# An antibody Fv against a PRC-barrel domain

A loop tyrosine, just after two nearby aspartates, marks this site on the PRC-barrel domain protein from Halobacteria. Every structure and outcome here is a computational prediction, untested by experiment.

Target: MTTVLASTLSDTPVLGSDGTEIGTVHNVTMDVETGHLAHLLVSPATERSYGFARTEDGQLRVPAGRMVDVGDYVVIDRSVE

Starting Fv: VH: QVQLVQSGAEVKKPGASVKVSCKASGYTSTYLQINWVRQATGQGLEWMGWIWLNLPYSGYAQKFQGRVTMTRNTSISTAYMELSSLRSEDTAVYYCARADFKLGFGALAYWGQGTTVTVSS VL: QSVLTQPPSVSAAPGQKVTISCSGSSSNIGGGPVSWYQQLPGTAPKLLIYDNNKRPSGIPDRFSGSKSGTSATLGITGLQTGDEADYYCGTLDDSEPGARVFGGGTKLTVL

A model of the two together, with the target as the first chain:
């Protein structure tokens, strides 16, 4: 299965591909012209940003292309930092 | 319920390689990161690297980069650690250990029984 | 050799309390969860404390953990002779992706 409901992503824990705890998914953004996901908005677990930009309210903006798996966790690729 | 069973003891000469296996069973999660940690007699724990059984990622400690290779066979839930160009200083017990993210990230919740590797001439 | 600093040994009498310290930096203890491992002679390490201060099922409450800043502490009360072991702290180190670091270990002697 290569698709998931967007609503199930909310509050899903986020792990780095190296096993680090990143945070939990708060929301997602979409490019309205293409319909592709643009970013995951992640409520961070710590003060660390892991190389991702932060929104004004402190969420990490994780490019959607970093997602490598979705299940009990969202796994994001950290090998290209 | 969760078990990590390692291959048996090895005796090697300097310059050889050793490959240790670690078979995982009884797990309830698809996210299986196996860490390799060694311990020389009377010494502390030394992390060597990690490999996922279910994701195409691995990472090696800088000290072992170039000498260690971690591989897997997902169909039999087995991770492997191969250490090449062995020296007497590599004599140690080699453990595989698995994170359980329900017990907090970073913790190594389950450990194999250890594999003794002796490097002697 | 070890990234995290522990005293090499501690000792106390049965029934007493002991603490074992673990000092690190902002790149490890300061930013990551601390775990503690007990290693009885001739055995693999066993997880004792996770997520700074939590106990897995089966670990008695006389074992406790805490973290402050870049330091962590394991506390053991009501010492028993069966507690003689080596104790290791560990955490993730964010100077390399997914790296794990351990303290040098503390030998506990119960006299």
């Amino acid at each position: 299965m290569t698709t998931v409901l967007a609503s199930t992503l909310s509050d899903t824990p986020v792990l780095g591909s190296d096993g680090t705890e990143i945070g939990t998914v708060h929301n997602v953004t979409m490019d309205v012209e293409t319909g592709h996901l643009a970013h995951l908005l992640v409520s961070p677990a710590t003060e660390r940003s892991y190389g991702f930009a932060r929104t004004e309210d402190g969420q990490l903006r994780v490019p959607a292309g970093r997602m490598v798996d979705v299940g009990d966790y969202v796994v994001i690729d950290r090998s290209v930092e | 319920q969760v078990q990590l069973v390692q291959s048996g003891a090895e005796v090697k000469k300097p310059g050889a390689s050793v490959k240790v296996s670690c078979k995982a069973s009884g797990y309830t999660s698809t996210y299986l990161q196996i860490n390799w940690v060694r311990q020389a007699t009377g010494q502390g724990l030394e992390w060597m690297g990690w490999i996922w059984l279910n994701l195409p990622y691995s990472g090696y400690a800088q000290k072992f980069q170039g000498r260690v290779t971690m591989t897997r066979n997902t169909s039999i839930s087995t991770a492997y650690m191969e250490l090449s160009s062995l020296r007497s200083e590599d004599t140690a017990v080699y453990y595989c250990a698995r994170a359980d993210f329900k017990l907090g990230f970073g913790a190594l919740a389950y450990w194999g029984q250890g594999t003794t590797v002796t490097v002697s001439s | 050799q070890s990234v995290l600093t522990q005293p090499p040994s501690v000792s106390a009498a049965p029934g007493q309390k002991v603490t074992i310290s673990c000092s690190g930096s902002s790149s490890n203890i300061g930013g990551g969860p601390v775990s503690w491992y007990q290693q009885l002679p001739g055995t693999a390490p066993k997880l004792l404390i996770y997520d700074n201060n939590k106990r897995p099922s089966g670990i008695p409450d006389r074992f406790s953990g805490s973290k402050s800043g870049t330091s962590a502490t394991l506390g053991i009360t009501g010492l028993q002779t069966g507690d003689e072991a080596d104790y290791y702290c560990g955490t993730l180190d964010d100077s390399e992706p997914g790296a794990r670091v351990f303290g040098g270990g503390t030998k506990l002697t119960v006299l």

Binder residues carry HC or LC for heavy or light chain, and unprefixed residues are the target's. Numbering is sequential along each chain. The starting Fv is our first reference, and a mutant's substitutions carry forward only if it becomes the reference.

## The Tyr73 patch and its surroundings

With lysine in place of both HC Tyr31 and HC Phe105, and glutamine in place of LC Gly32, the complex is predicted to be less stable. The lysines form salt bridges with Asp69 and Glu21, while the glutamine only grazes Arg48 and Tyr50. Those charge pairs probably cannot repay the lost aromatic packing against Leu15, Tyr73 and Val75.

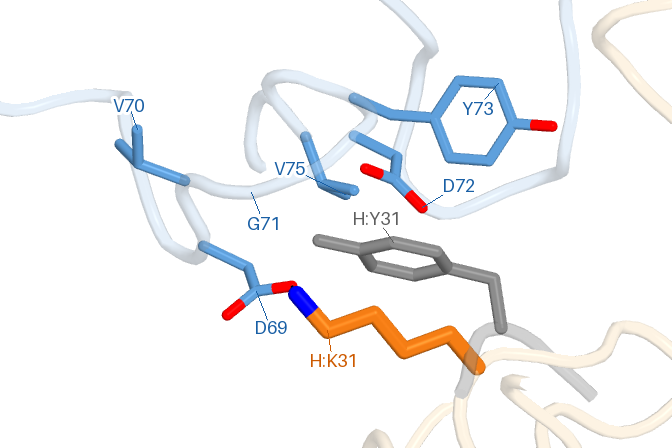
Lysine (orange) in place of HC Tyr31 (gray), with target Asp69, Tyr73 and Val75 (blue). Only one of the repeated predictions is pictured each time, with dashes for its possible hydrogen bonds; the description keeps to bonds found in a majority of the models.

Glycine in place of LC Ser26, with tyrosine in place of LC Leu92, leaves predicted binding about as it is. The glycine makes no lasting contact. The tyrosine newly reaches Thr20 and hydrogen-bonds to the Gly19 backbone, but HC Tyr31 loses its bond to Gly71, perhaps cancelling the gain.

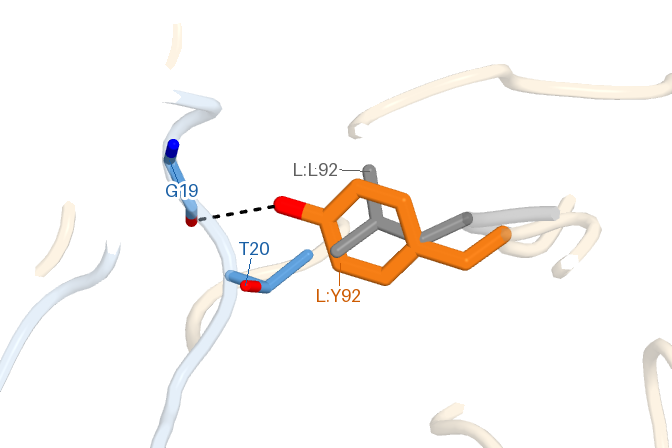
Tyrosine in place of LC Leu92, with target Gly19 and Thr20.

With phenylalanine in place of HC Tyr31, isoleucine in place of HC Phe101 and histidine in place of LC Asp94, computed affinity comes out behind the reference. The pose shifts. Lacking a hydroxyl, the phenylalanine keeps only the Tyr73 packing and none of the hydrogen bonds. The isoleucine leaves Leu15 and Gly19 for Pro13 and Asp72, and the histidine trades the Arg48 salt bridge for a backbone bond.

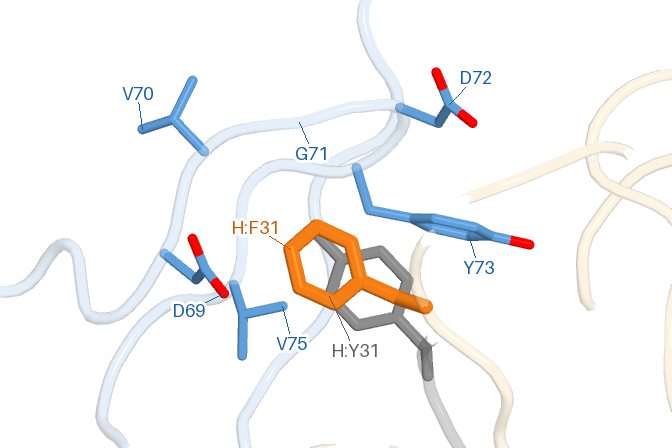
Phenylalanine in place of HC Tyr31, with target Asp69, Gly71 and Tyr73.

Tryptophan in place of HC Tyr31, glutamate in place of HC Phe105 and arginine in place of LC Ser26 together severely compromise predicted affinity. The mutant cannot be placed reliably, so its contacts are unknown. A carboxylate where a ring lay against Leu15 and Glu21 plausibly brings repulsion as well as lost packing.

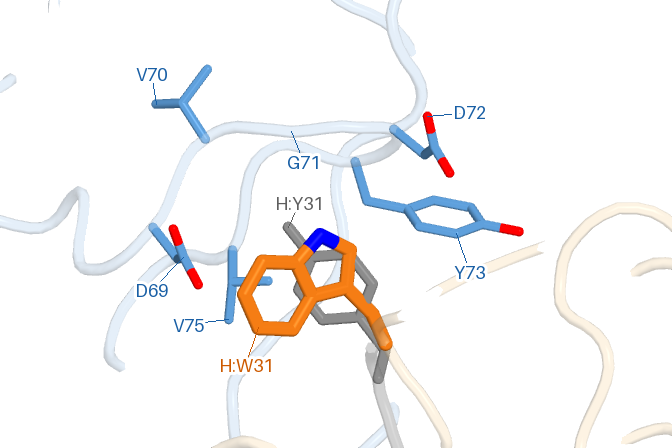
Tryptophan in place of HC Tyr31, with target Asp69, Tyr73 and Val75.

## Around Ser17 and Asp18

With tyrosine in place of HC Trp50 and leucine in place of LC Asp94, the modelled complex is about equally stable. The smaller ring still rests on Asp18, and the leucine lies against Arg48 where the aspartate paired with its charge. That salt bridge therefore looks dispensable.

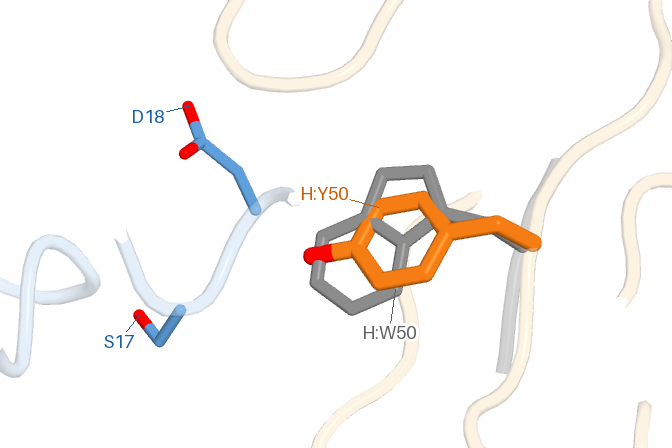
Tyrosine in place of HC Trp50, with target Ser17 and Asp18.

Phenylalanine in place of HC Tyr31, histidine in place of HC Tyr57 and isoleucine in place of HC Phe101 greatly weaken predicted binding. No trustworthy pose emerges. Two of these substitutions have already appeared in a losing mutant, and disturbing the ring that covers Ser17, Val68, Asp77 and Ser79 may compound the damage.

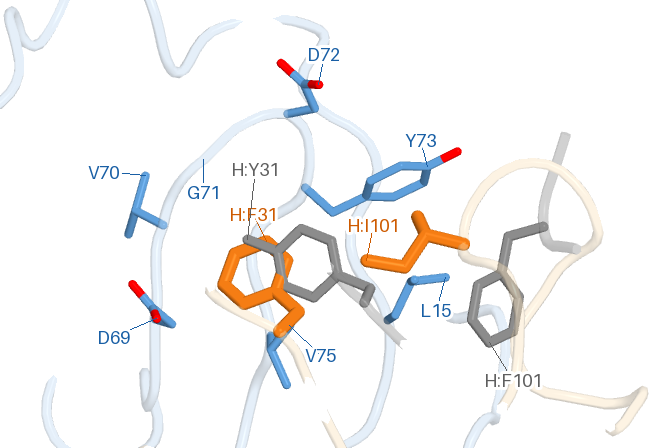
Phenylalanine in place of HC Tyr31 and isoleucine in place of HC Phe101, with target Leu15, Asp69 and Tyr73.

For tryptophan in place of HC Tyr57 with leucine in place of LC Gly32, expected affinity falls behind the reference. The docking is too uncertain to explain why. Both substitutions add bulk, which may be hard to accommodate.

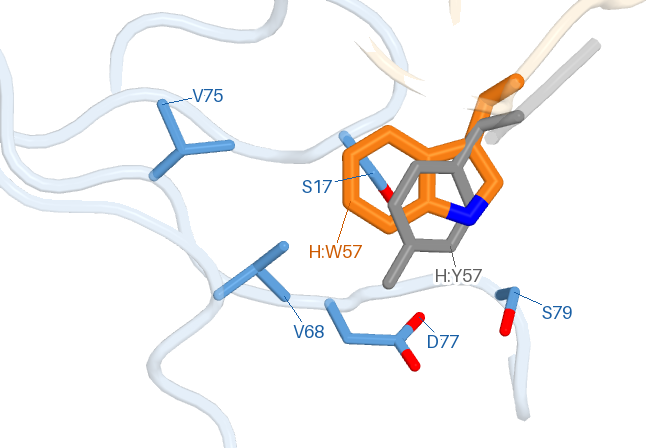
Tryptophan in place of HC Tyr57, with target Ser17, Val68, Asp77 and Ser79.

Isoleucine in place of HC Trp52, with serine in place of LC Gly31, greatly boosts predicted affinity, and this mutant becomes the reference. The Fv settles differently: where the tryptophan held Ser17, the isoleucine meets Tyr73. The serine pairs backbone to backbone with Glu47, whereas the glycine only brushed Thr46. HC Ser29 and HC Thr30 pick up Asp72, while HC Tyr31 lets go of Asp69. Removing the bulky indole may permit this new seating, but neither substitution is tested alone.

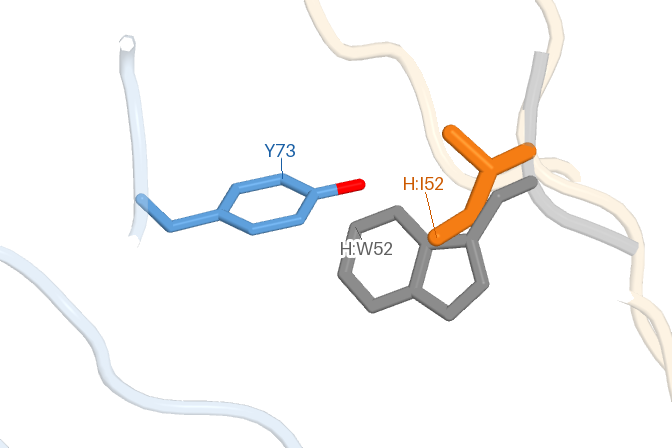
Isoleucine in place of HC Trp52, with target Tyr73 and the old binder laid onto the new pose.

## From Arg48 across Glu21 to Tyr73

With glutamate in place of LC Ser31, lysine in place of LC Leu92 and arginine in place of LC Asp94, the complex is predicted to be far less stable. Its geometry is unresolved, but like charges are a reasonable suspect. In the reference pose, the glutamate would sit by Glu47 and the arginine by Arg48.

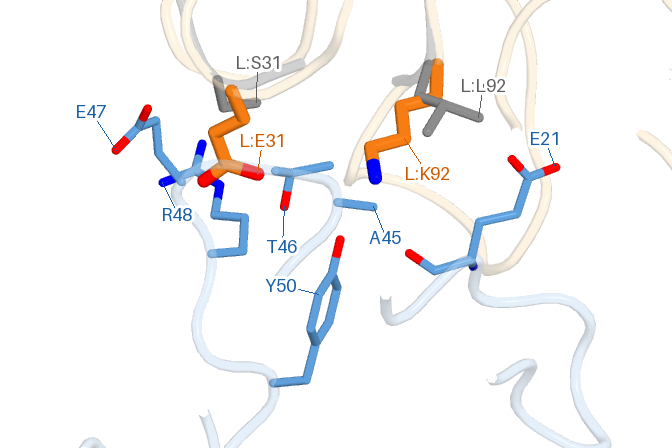
Glutamate in place of LC Ser31 and lysine in place of LC Leu92, laid onto the reference pose, with target Glu21, Glu47 and Arg48.

Arginine in place of HC Leu32, with threonine in place of HC Ser58, sharply weakens modelled binding. Their own contacts do not explain it: the first position skims Tyr73 before and after, and the second stays off the target. The effect may be indirect, since HC Tyr57 loses its Val75 packing and the Asp69 hydrogen bond it makes in the reference.

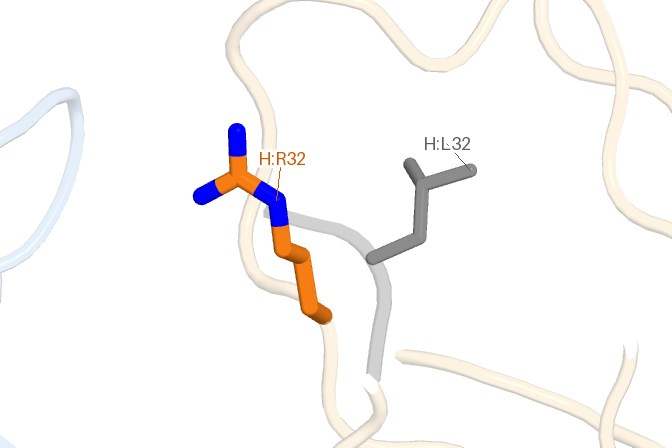
Arginine in place of HC Leu32, with no target residue close enough to draw.

With glutamine in place of HC Phe101 and lysine in place of LC Gly98, computed affinity comes out far behind, and there is no dependable structure to inspect. The reference phenylalanine spans Pro13, Leu15, Glu21 and Tyr73, a largely nonpolar surface that an amide probably covers poorly. The lysine may also crowd Gly19 and Thr20.

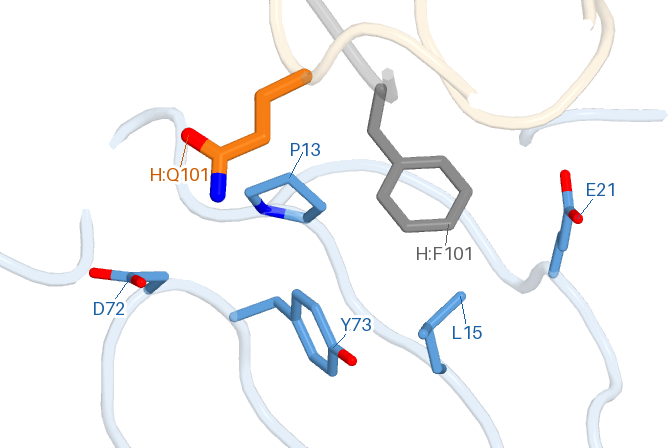
Glutamine in place of HC Phe101, laid onto the reference pose, with target Pro13, Leu15, Glu21 and Tyr73.

Histidine in place of HC Gly106, lysine in place of LC Leu92 and threonine in place of LC Pro97 badly compromise predicted affinity. In the reference, the glycine backbone and the leucine both meet Glu21, and the proline rests on Asp18. The mutant's placement is uncertain, but replacing glycine and proline could reshape both CDR3 loops.

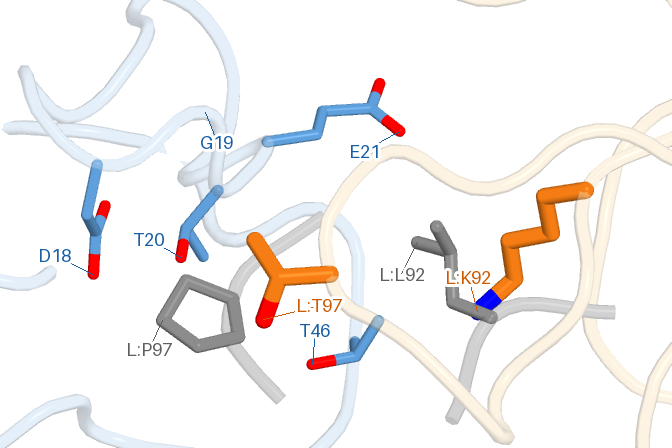
Threonine in place of LC Pro97 and lysine in place of LC Leu92, with target Asp18 through Glu21 and Thr46.

With phenylalanine in place of HC Gln33, leucine in place of LC Asp94 and alanine in place of LC Gly98, the modelled complex is more stable, and this becomes the reference. The ring lies against Glu21 and Tyr73, which the glutamine hardly reached, and the alanine closes onto Gly19. The leucine exchanges the salt bridge for packing against Thr46 and Arg48 and a backbone bond to Arg48. Closer packing probably accounts for the gain, though the credit cannot be divided, and the same leucine appeared earlier in a neutral mutant.

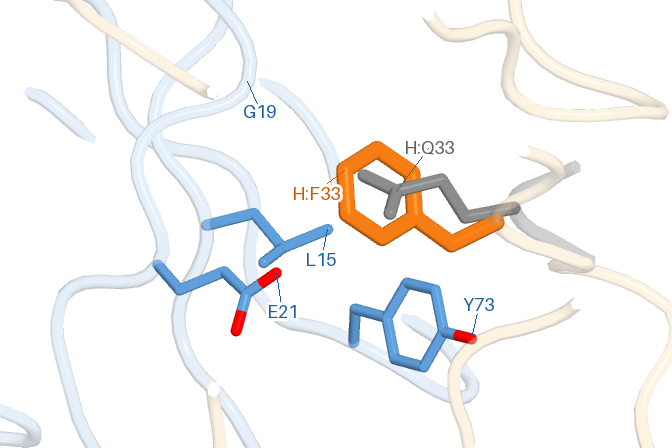
Phenylalanine in place of HC Gln33, with target Leu15, Gly19, Glu21 and Tyr73.

## The Asp72 loop and the surface under CDR-H3

Serine in place of HC Tyr31, with tyrosine in place of HC Leu55, leaves predicted binding essentially as it is. The serine still holds Asp72 and Tyr73. The new tyrosine extends the leucine's Asp69 contact to Tyr73 and Val75 and hydrogen-bonds to the loop's backbone, so one ring may be compensating for the other.

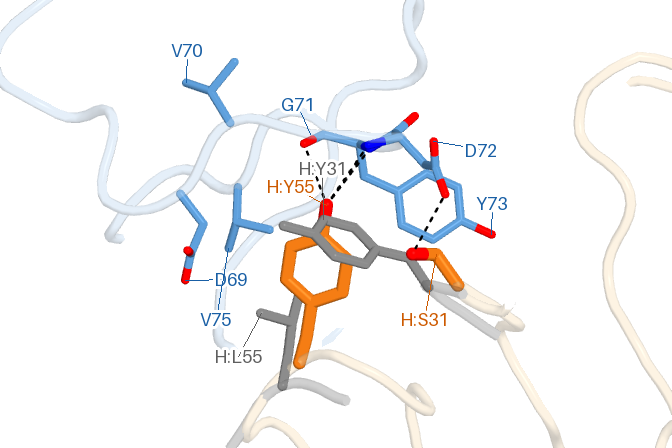
Tyrosine in place of HC Leu55 and serine in place of HC Tyr31, with target Asp69, Asp72, Tyr73 and Val75.

With asparagine in place of both HC Phe33 and LC Pro97, and methionine in place of HC Phe101, expected affinity ends up far behind the reference. HC Asn33 offers Glu21 and Tyr73 hydrogen bonds instead of packing, the methionine keeps only Pro13, and LC Asn97 scarcely reaches Asp18. Uncovering Leu15 and Tyr73 is a likely cost.

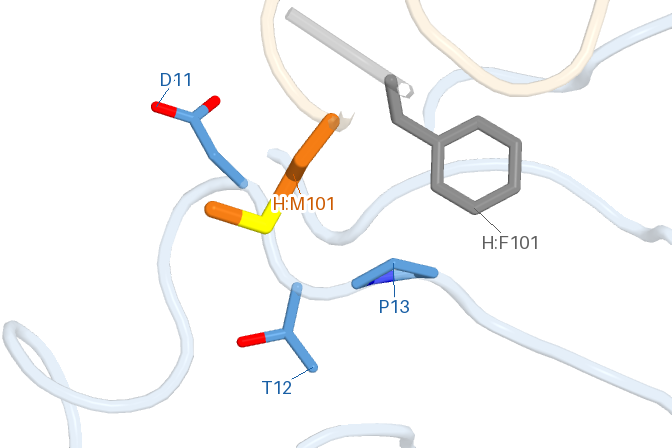
Methionine in place of HC Phe101, with target Asp11, Thr12 and Pro13 and the old binder laid onto the new pose.

Serine in place of HC Thr30, with proline in place of HC Phe105, strongly compromises computed affinity. The serine loses the threonine's backbone bond to Asp72, and the proline keeps Glu21 and Ala45 but misses Gly23. HC Tyr57 also comes off Asp69 and HC Phe101 off Leu15, suggesting a disturbance that spreads across the interface.

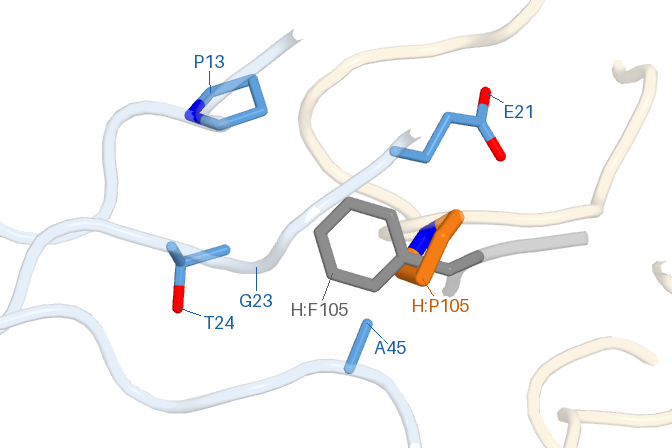
Proline in place of HC Phe105, with target Glu21, Gly23 and Ala45.

## The whole interface

The best design carries HC Phe33, HC Ile52, LC Ser31, LC Leu94 and LC Ala98, and is predicted to bind far better than the starting Fv, with a confidently modelled interface.

Final Fv: VH: QVQLVQSGAEVKKPGASVKVSCKASGYTSTYLFINWVRQATGQGLEWMGWIILNLPYSGYAQKFQGRVTMTRNTSISTAYMELSSLRSEDTAVYYCARADFKLGFGALAYWGQGTTVTVSS VL: QSVLTQPPSVSAAPGQKVTISCSGSSSNIGSGPVSWYQQLPGTAPKLLIYDNNKRPSGIPDRFSGSKSGTSATLGITGLQTGDEADYYCGTLDLSEPAARVFGGGTKLTVL

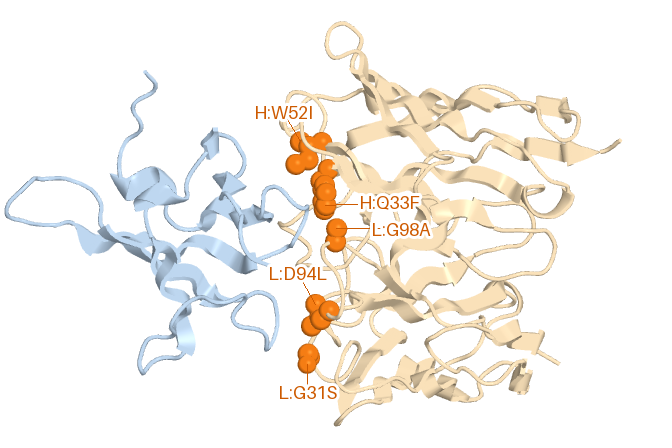
The final complex, with the target pale blue, the binder pale orange and side chains that differ from the start as orange spheres.

The predictions favor an aromatic centre, with phenylalanines at HC 33, 101 and 105 together covering Pro13, Leu15, Glu21 and Tyr73. On one flank, they favor hydrogen bonds from HC 29 to 31 onto the Asp72 loop and from HC Tyr57 onto Asp69. Tyrosine suits HC 31, though serine is tolerated when HC 55 supplies the ring. On the other flank, they favor compact nonpolar residues at LC 94, 97 and 98 against Arg48, Asp18 and Gly19. The largest predicted gain pairs a smaller, branched side chain at HC 52 with serine at LC 31.

Because every mutant combines substitutions, what to avoid at any one position is an inference. The predictions disfavor trading the central rings for charged, polar or smaller side chains, even when a salt bridge to this acidic surface results. They also argue against placing like charges beside Glu47 or Arg48, and against disturbing likely loop-shaping residues such as HC Leu32, HC Gly106 and LC Pro97.